# Fitting a minibinder to an Erwiniaceae toxin

The binder covers a patch of helices and loops on an Erwiniaceae toxin, where acidic side chains lie beside nonpolar and aromatic ones. All structures and binding outcomes here are computed predictions, not assay results.

Target sequence: MPTSAIGQGQEVLRCLPPESHWRILLVYLLEKHFGLELNDTPFCSESVILQHIEAGITLADAINFNIEKYELVRVDISSKAYSESEIFLTAADILKASRATGLTQRNLS

Starting binder, with two helices and 70 residues: SLEEMRKRMLKKMLKIFVAISVPVKSDYDFVYSYIESGGDTKPAQKELKILEEKLSILRKIISDIFAALD

Backbone model:
């Protein structure tokens, strides 16, 4: 019997399928931070997104894995940054993206 | 190994093409906004088409690199 423990807060997103919520955030995060369109990446496939969700992988972890795998570079950080830890996204970055895209309400936190 | 060198080359190419695409996308967005705000002229439309074609080529290259690294 599967639980709905794939990422916290999935119950509060009943208006949108979980994969649609991921897609909206991925479009924002990939373009803002890496200059990529969703369709450039493996996440263009809904089944890939669903596989991550079903595996209990958080959105931040999914993106950060791809940063390591493909050695992505940030396009939104000035070259003065130290680069290593600042390349990766944090939970705060995901929350900011949720607010910027209109997905975050008080009940999403 | 040859596979490790291939992947390193592909990752370098990815960085290069993404870097090229950023200003092209910025130019596209600027011209698009200019047209939408009342600058809908034949030269502006021609420029938008050129930028769209460049972006299409760049995005395909980037997508192919991701596929080759997968």
């Amino acid at each position: 019997m599967p639980t709905s423990a794939i990422g916290q807060g999935q119950e509060v997103l009943r208006c949108l399928p979980p994969e649609s919520h991921w897609r909206i955030l991925l479009v924002y995060l990939l373009e803002k931070h890496f200059g990529l369109e969703l369709n450039d990446t493996p996440f263009c496939s809904e089944s890939v997104i669903l596989q991550h969700i079903e595996a209990g992988i958080t959105l931040a972890d999914a993106i950060n894995f791809n940063i390591e795998k493909y050695e992505l570079v940030r396009v939104d950080i000035s070259s003065k940054a130290y680069s290593e830890s600042e390349i990766f996204l944090t939970a705060a970055d995901i929350l900011k993206a949720s607010r910027a895209t209109g997905l975050t309400q008080r009940n999403l936190s | 190994s040859l596979e490790e060198m291939r992947k390193r080359m592909l990752k370098k190419m990815l960085k290069i093409f993404v870097a090229i695409s950023v200003p092209v996308k910025s130019d596209y967005d600027f011209v698009y906004s200019y047209i939408e705000s009342g600058g809908d002229t034949k030269p502006a439309q021609k420029e938008l088409k050129i930028l769209e074609e460049k972006l299409s080529i760049l995005r395909k290259i980037i997508s192919d690199i991701f596929a080759a690294l997968d």

The patch consists mainly of two target stretches, F34 to P42 and K69 to V75. Mutations always refer to the binder. Each mutant is made from the working design, the best so far, and its mutations carry forward only if it replaces that design.

## The face around target Y70 and L72

Problem: Do K to Q at position 11, V to P at 18 and F to A at 66 make predicted binding less effective?

Solution: Yes, far less. Binder K11 forms a salt bridge with target E71, V18 grazes the surface, and F66 nestles among target L36, D40, T41, P42, Y70 and L72. The mutant has no reliable placement. Lost charge, lost bulk and proline in a helix could each contribute.

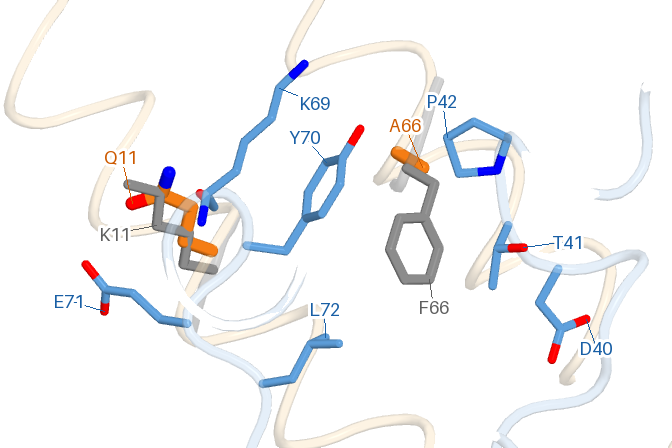
F to A at 66 and K to Q at 11 on the earlier pose, with old side chains gray, new ones orange and target residues, including Y70 and E71, blue. Here and below, any dashes link polar atoms that lie close in one sampled model; a bond that most other predictions lack is treated as absent in the text.

Problem: With L to N at position 14, is the mutant predicted to bind more tightly or more loosely than the working design?

Solution: More loosely. Binder L14 only brushes target Y70 and L72, yet with asparagine the pose is uncertain. A polar amide may suit this nonpolar edge, or the helix itself, less well.

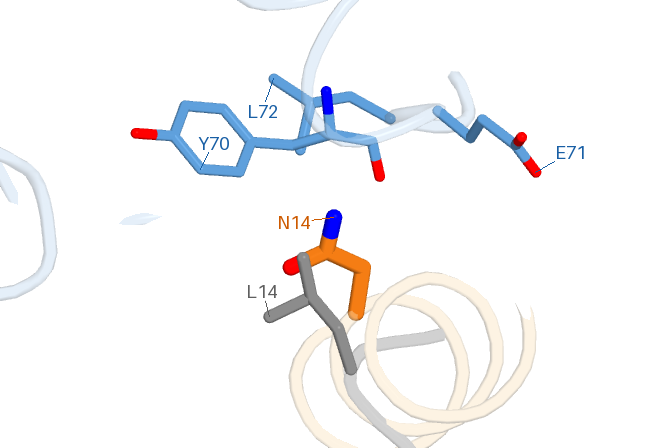
L to N at 14 on the earlier pose, near target Y70, E71 and L72.

Problem: Does L to I at position 69 strengthen or weaken the modelled complex?

Solution: It strengthens it greatly, and this mutant becomes the working design. Both side chains rest against target Y70 from the end of helix 2, so that contact alone does not explain the gain. Isoleucine branches closer to the backbone and may fit the ring better.

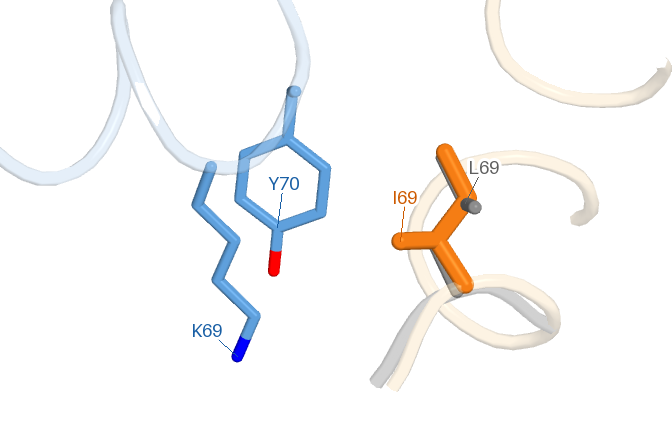
L to I at 69 beside target K69 and Y70.

Problem: With M to I at position 9, P to G at 23 and I to L at 69, is predicted binding stronger or weaker?

Solution: Much weaker, with no dependable pose. Binder M9 and P23 make no lasting target contact. Undoing the isoleucine against target Y70 is the likely cause, though the other mutations may add to it.

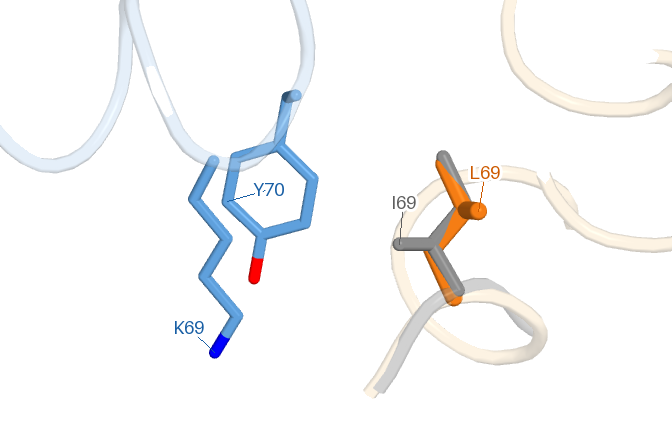
I to L at 69 beside target K69 and Y70.

## Helix 1 and target E71

Problem: Is F to Y at position 30 expected to make the binder less effective?

Solution: Yes, less effective. Neither ring steadily touches the target, so the contacts leave this unexplained.

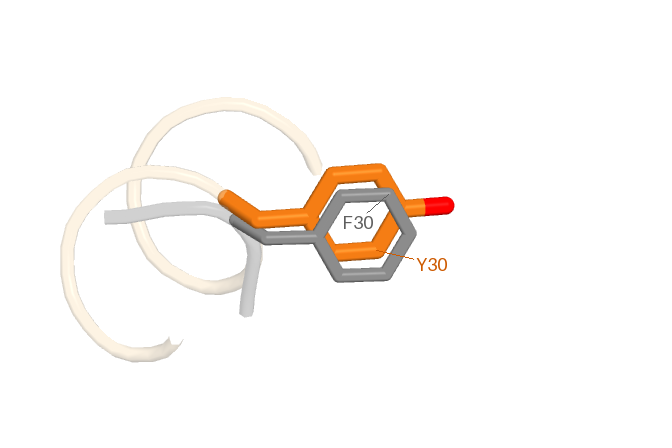
F to Y at 30, with no target residue close enough to draw.

Problem: Does K to M at position 11 give a tighter or looser predicted binder?

Solution: Far looser. In the working design, K11 lies against target E71, pairs with its charge and donates a hydrogen bond to the backbone of target K69. Methionine is also long and flexible but can make neither polar interaction, which probably explains why the pose becomes uncertain.

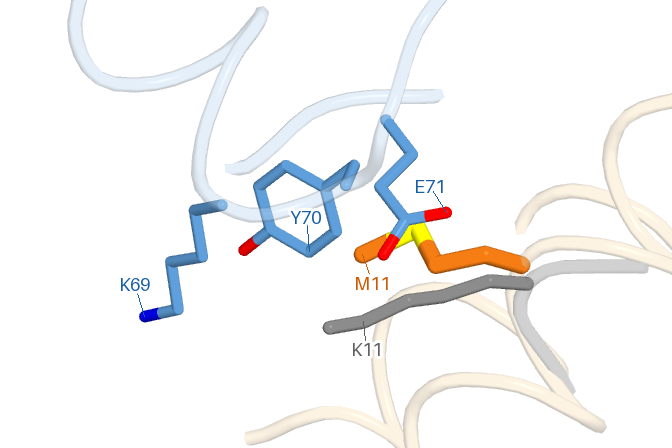
K to M at 11 on the earlier pose, near target K69, Y70 and E71.

Problem: Does K to A at position 11 strengthen or weaken the computed complex?

Solution: It weakens it sharply, leaving no clear pose. Alanine removes both the charge and the reach toward target E71 and K69. Since methionine also fares badly, lysine's charged tip appears to matter.

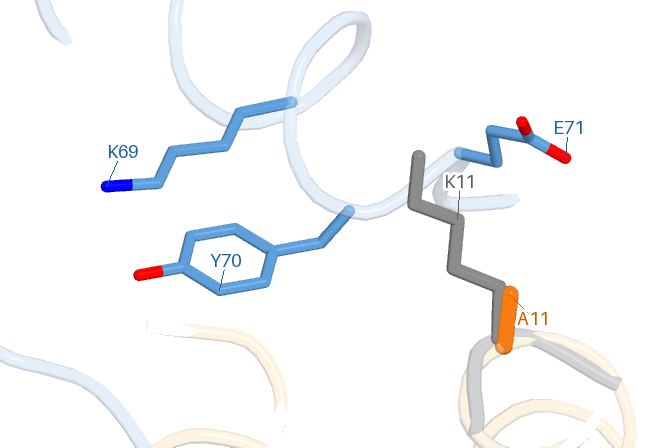
K to A at 11 on the earlier pose, near target K69, Y70 and E71.

## Helix 2 and the binder's tail

Problem: With D to L at position 29, S to R at 63 and D to M at 70, is the mutant a stronger or weaker predicted binder?

Solution: Far weaker, and its placement is unresolved. Binder D29 sits near the like-charged target E31, and S63 lies against target D40. Binder D70 forms a salt bridge with target K69 and a hydrogen bond with target Y70. Losing those bonds, or crowding at 63, may outweigh any relief of repulsion.

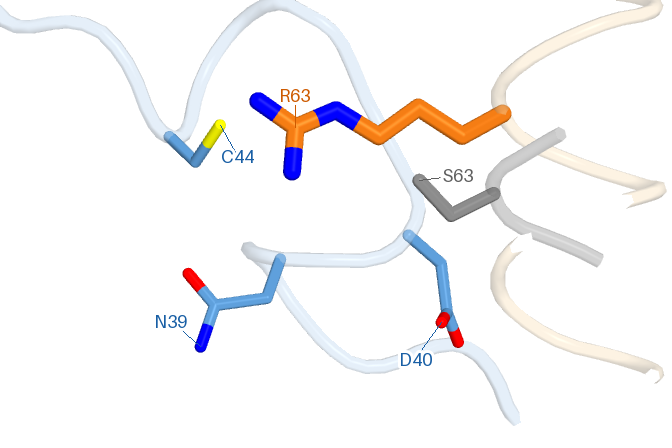
S to R at 63 near target N39, D40 and C44.

Problem: Do R to E at position 8, S to N at 37 and I to L at 69 make modelled binding less effective?

Solution: Yes, much less. Binder R8 has no steady contact, whereas E8 brings negative charge near target E71. Position 37 stays out of contact, and L69 still meets target Y70. Repulsion and the return to leucine are both plausible causes.

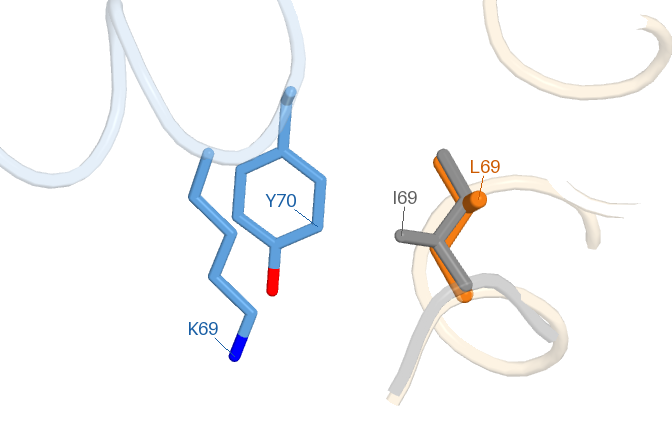
I to L at 69 with target K69 and Y70.

Problem: With R to Y at position 59, S to N at 63 and D to N at 70, is predicted binding tighter or looser?

Solution: Far looser, without a trustworthy pose. Binder R59 bridges to target E37 and D40, S63 touches target D40, and D70 pairs with target K69. Neutral replacements cannot keep those salt bridges, a likely source of the loss.

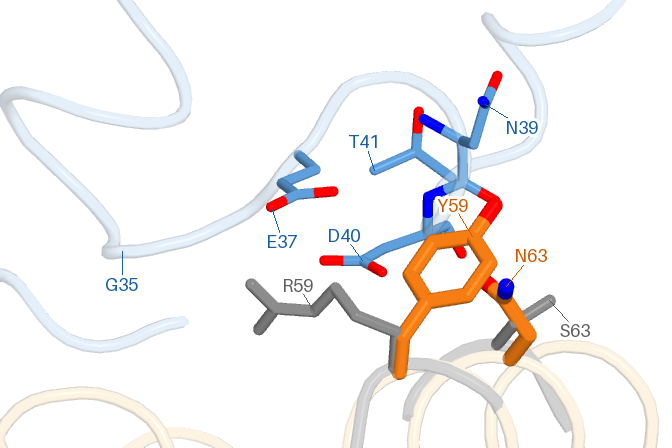
R to Y at 59 and S to N at 63 on the earlier pose, near target E37, N39 and D40.

Problem: Does R to Y at position 59 alone strengthen or weaken the predicted complex?

Solution: It weakens it greatly, and the pose is again uncertain. This mutation suffices for a large loss, probably because tyrosine offers bulk but no positive charge to target E37 and D40.

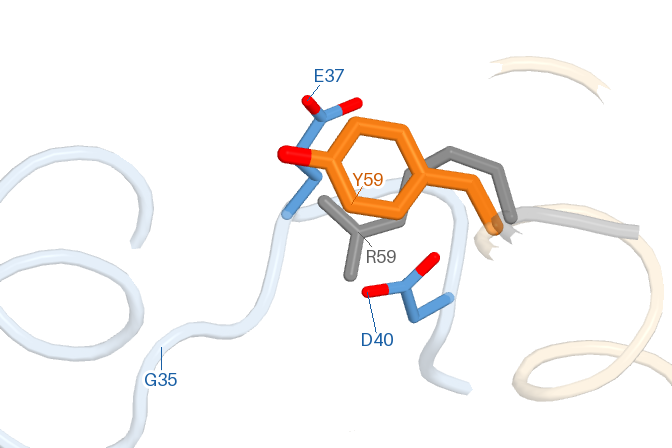
R to Y at 59 on the earlier pose, near target G35, E37 and D40.

## Across both helices

Problem: Do K to L at position 15, D to N at 29 and I to F at 69 give a stronger or weaker predicted binder?

Solution: Much weaker, with no settled placement. Binder K15 lies along target E71 and V73, forming a salt bridge with the glutamate that leucine cannot make. Phenylalanine may also crowd target Y70. Neutralizing binder D29 near target E31 does not rescue the combination.

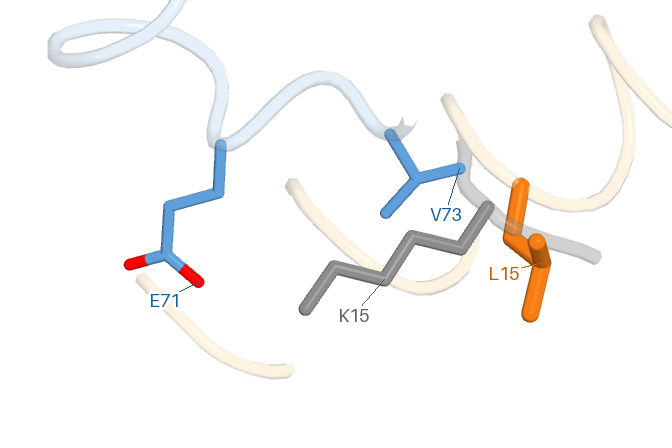
K to L at 15 on the earlier pose, near target E71 and V73.

Problem: Are D to Y at position 29, F to Y at 66 and D to E at 70 expected to make binding less effective?

Solution: Yes, far less, and no reliable pose emerges. An added hydroxyl at 66 may fit poorly near target L36 and L72, while a longer acid at 70 may misalign with target K69 and Y70. Neither effect can be separated from the mutation near target E31.

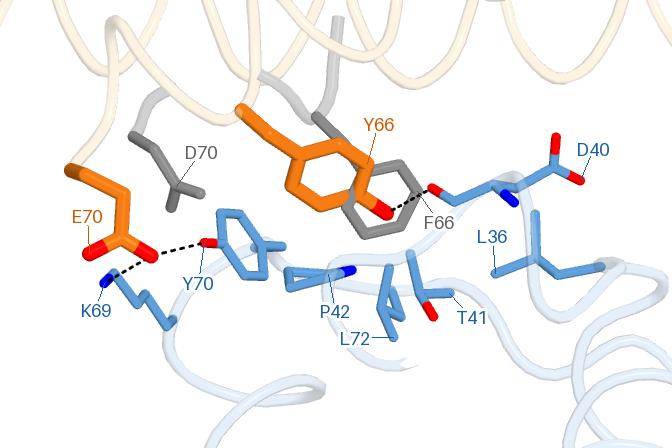
F to Y at 66 and D to E at 70 near target L36, K69, Y70 and L72.

Problem: With R to K at position 8, P to K at 23 and I to E at 50, is computed binding tighter or looser?

Solution: Tighter, and all three mutations join the working design. None of these positions steadily contacts the target before or after. Elsewhere, target E31 loses both its salt bridge with binder K25 and its unfavorable closeness to binder D29. Replacing proline may reshape or steady helix 1, but no single mutation can take the credit.

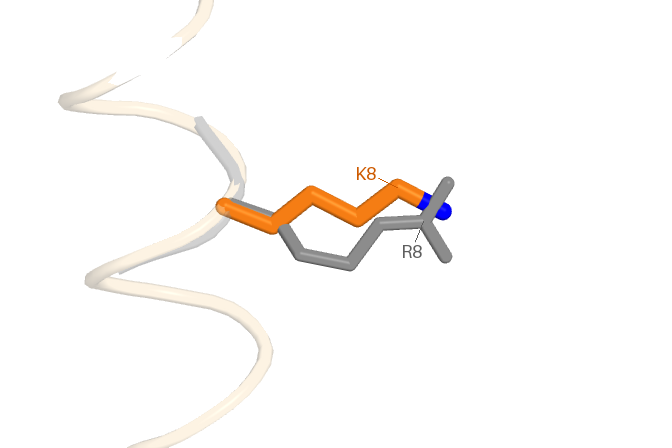
R to K at 8, with no target residue close enough to draw.

Problem: Do K to R at position 11, V to I at 22 and F to H at 66 strengthen or weaken the modelled complex?

Solution: They weaken it severely, leaving the pose in doubt. Arginine keeps the charge facing target E71 but changes its geometry, isoleucine enlarges the side chain touching target V75, and histidine puts a smaller, more polar ring by target L36 and L72. Any of these could be responsible.

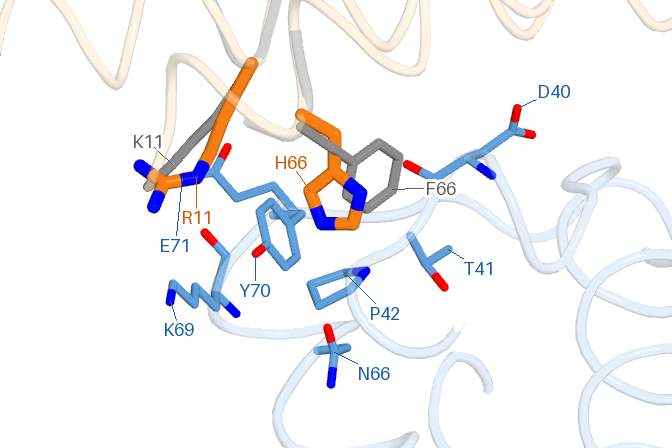
F to H at 66 and K to R at 11 on the earlier pose, near target D40, P42, Y70 and E71.

Problem: With K to F at position 15, S to A at 21 and F to M at 66, is predicted binding stronger or weaker?

Solution: Far weaker, with no convincing placement. Binder S21 only skims target G35. Likelier causes are the lost charge opposite target E71 and the exchange of a flat ring for a flexible chain at 66.

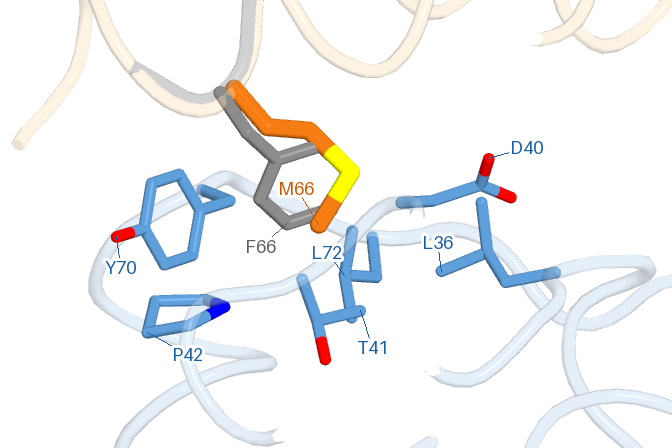
F to M at 66 on the earlier pose, near target L36, P42, Y70 and L72.

Problem: Is R to K at position 59 predicted to make the binder less effective?

Solution: Yes, far less. Arginine touches and forms salt bridges with both target E37 and D40, while lysine keeps only E37. Arginine's broad guanidinium group seems to span the two acids, which would explain why neither lysine nor tyrosine can replace it.

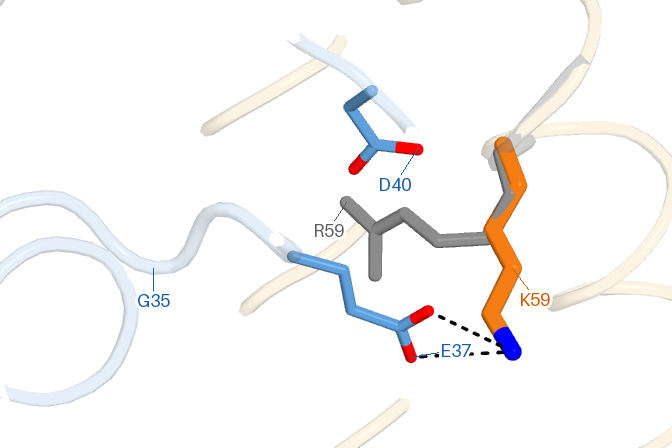
R to K at 59 near target G35, E37 and D40.

## The whole interface

The best design carries R to K at position 8, P to K at 23, I to E at 50 and L to I at 69. It is predicted to bind far better than the start, with a confidently modelled interface.

Final sequence: SLEEMRKKMLKKMLKIFVAISVKVKSDYDFVYSYIESGGDTKPAQKELKELEEKLSILRKIISDIFAAID

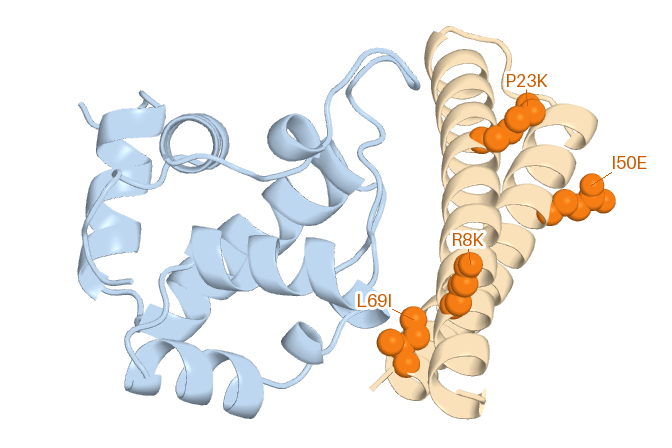
The final complex, with the target pale blue, the binder pale orange and side chains that differ from the start as orange spheres.

The predictions favor positive charges facing the target's acids, around a nonpolar center. Single mutations give the clearest support: lysine at binder position 11 for target E71 and the K69 backbone, arginine at 59 for target E37 and D40, isoleucine over leucine at 69 against target Y70, and leucine over asparagine at 14.

The modelled interface also uses binder F66 as its aromatic center, K15 against target E71 and V73, V22 against target V75, I62 against target D40, and D70 bonded to target K69 and Y70. These look worth keeping, although I62 is never mutated and the others change only in combinations.

The predictions argue against neutralizing the charges at binder positions 11 and 59 and, more tentatively, against replacing F66 or placing an acid near target E71. Similar side chains should not be assumed interchangeable, since this surface appears to read shape as well as charge.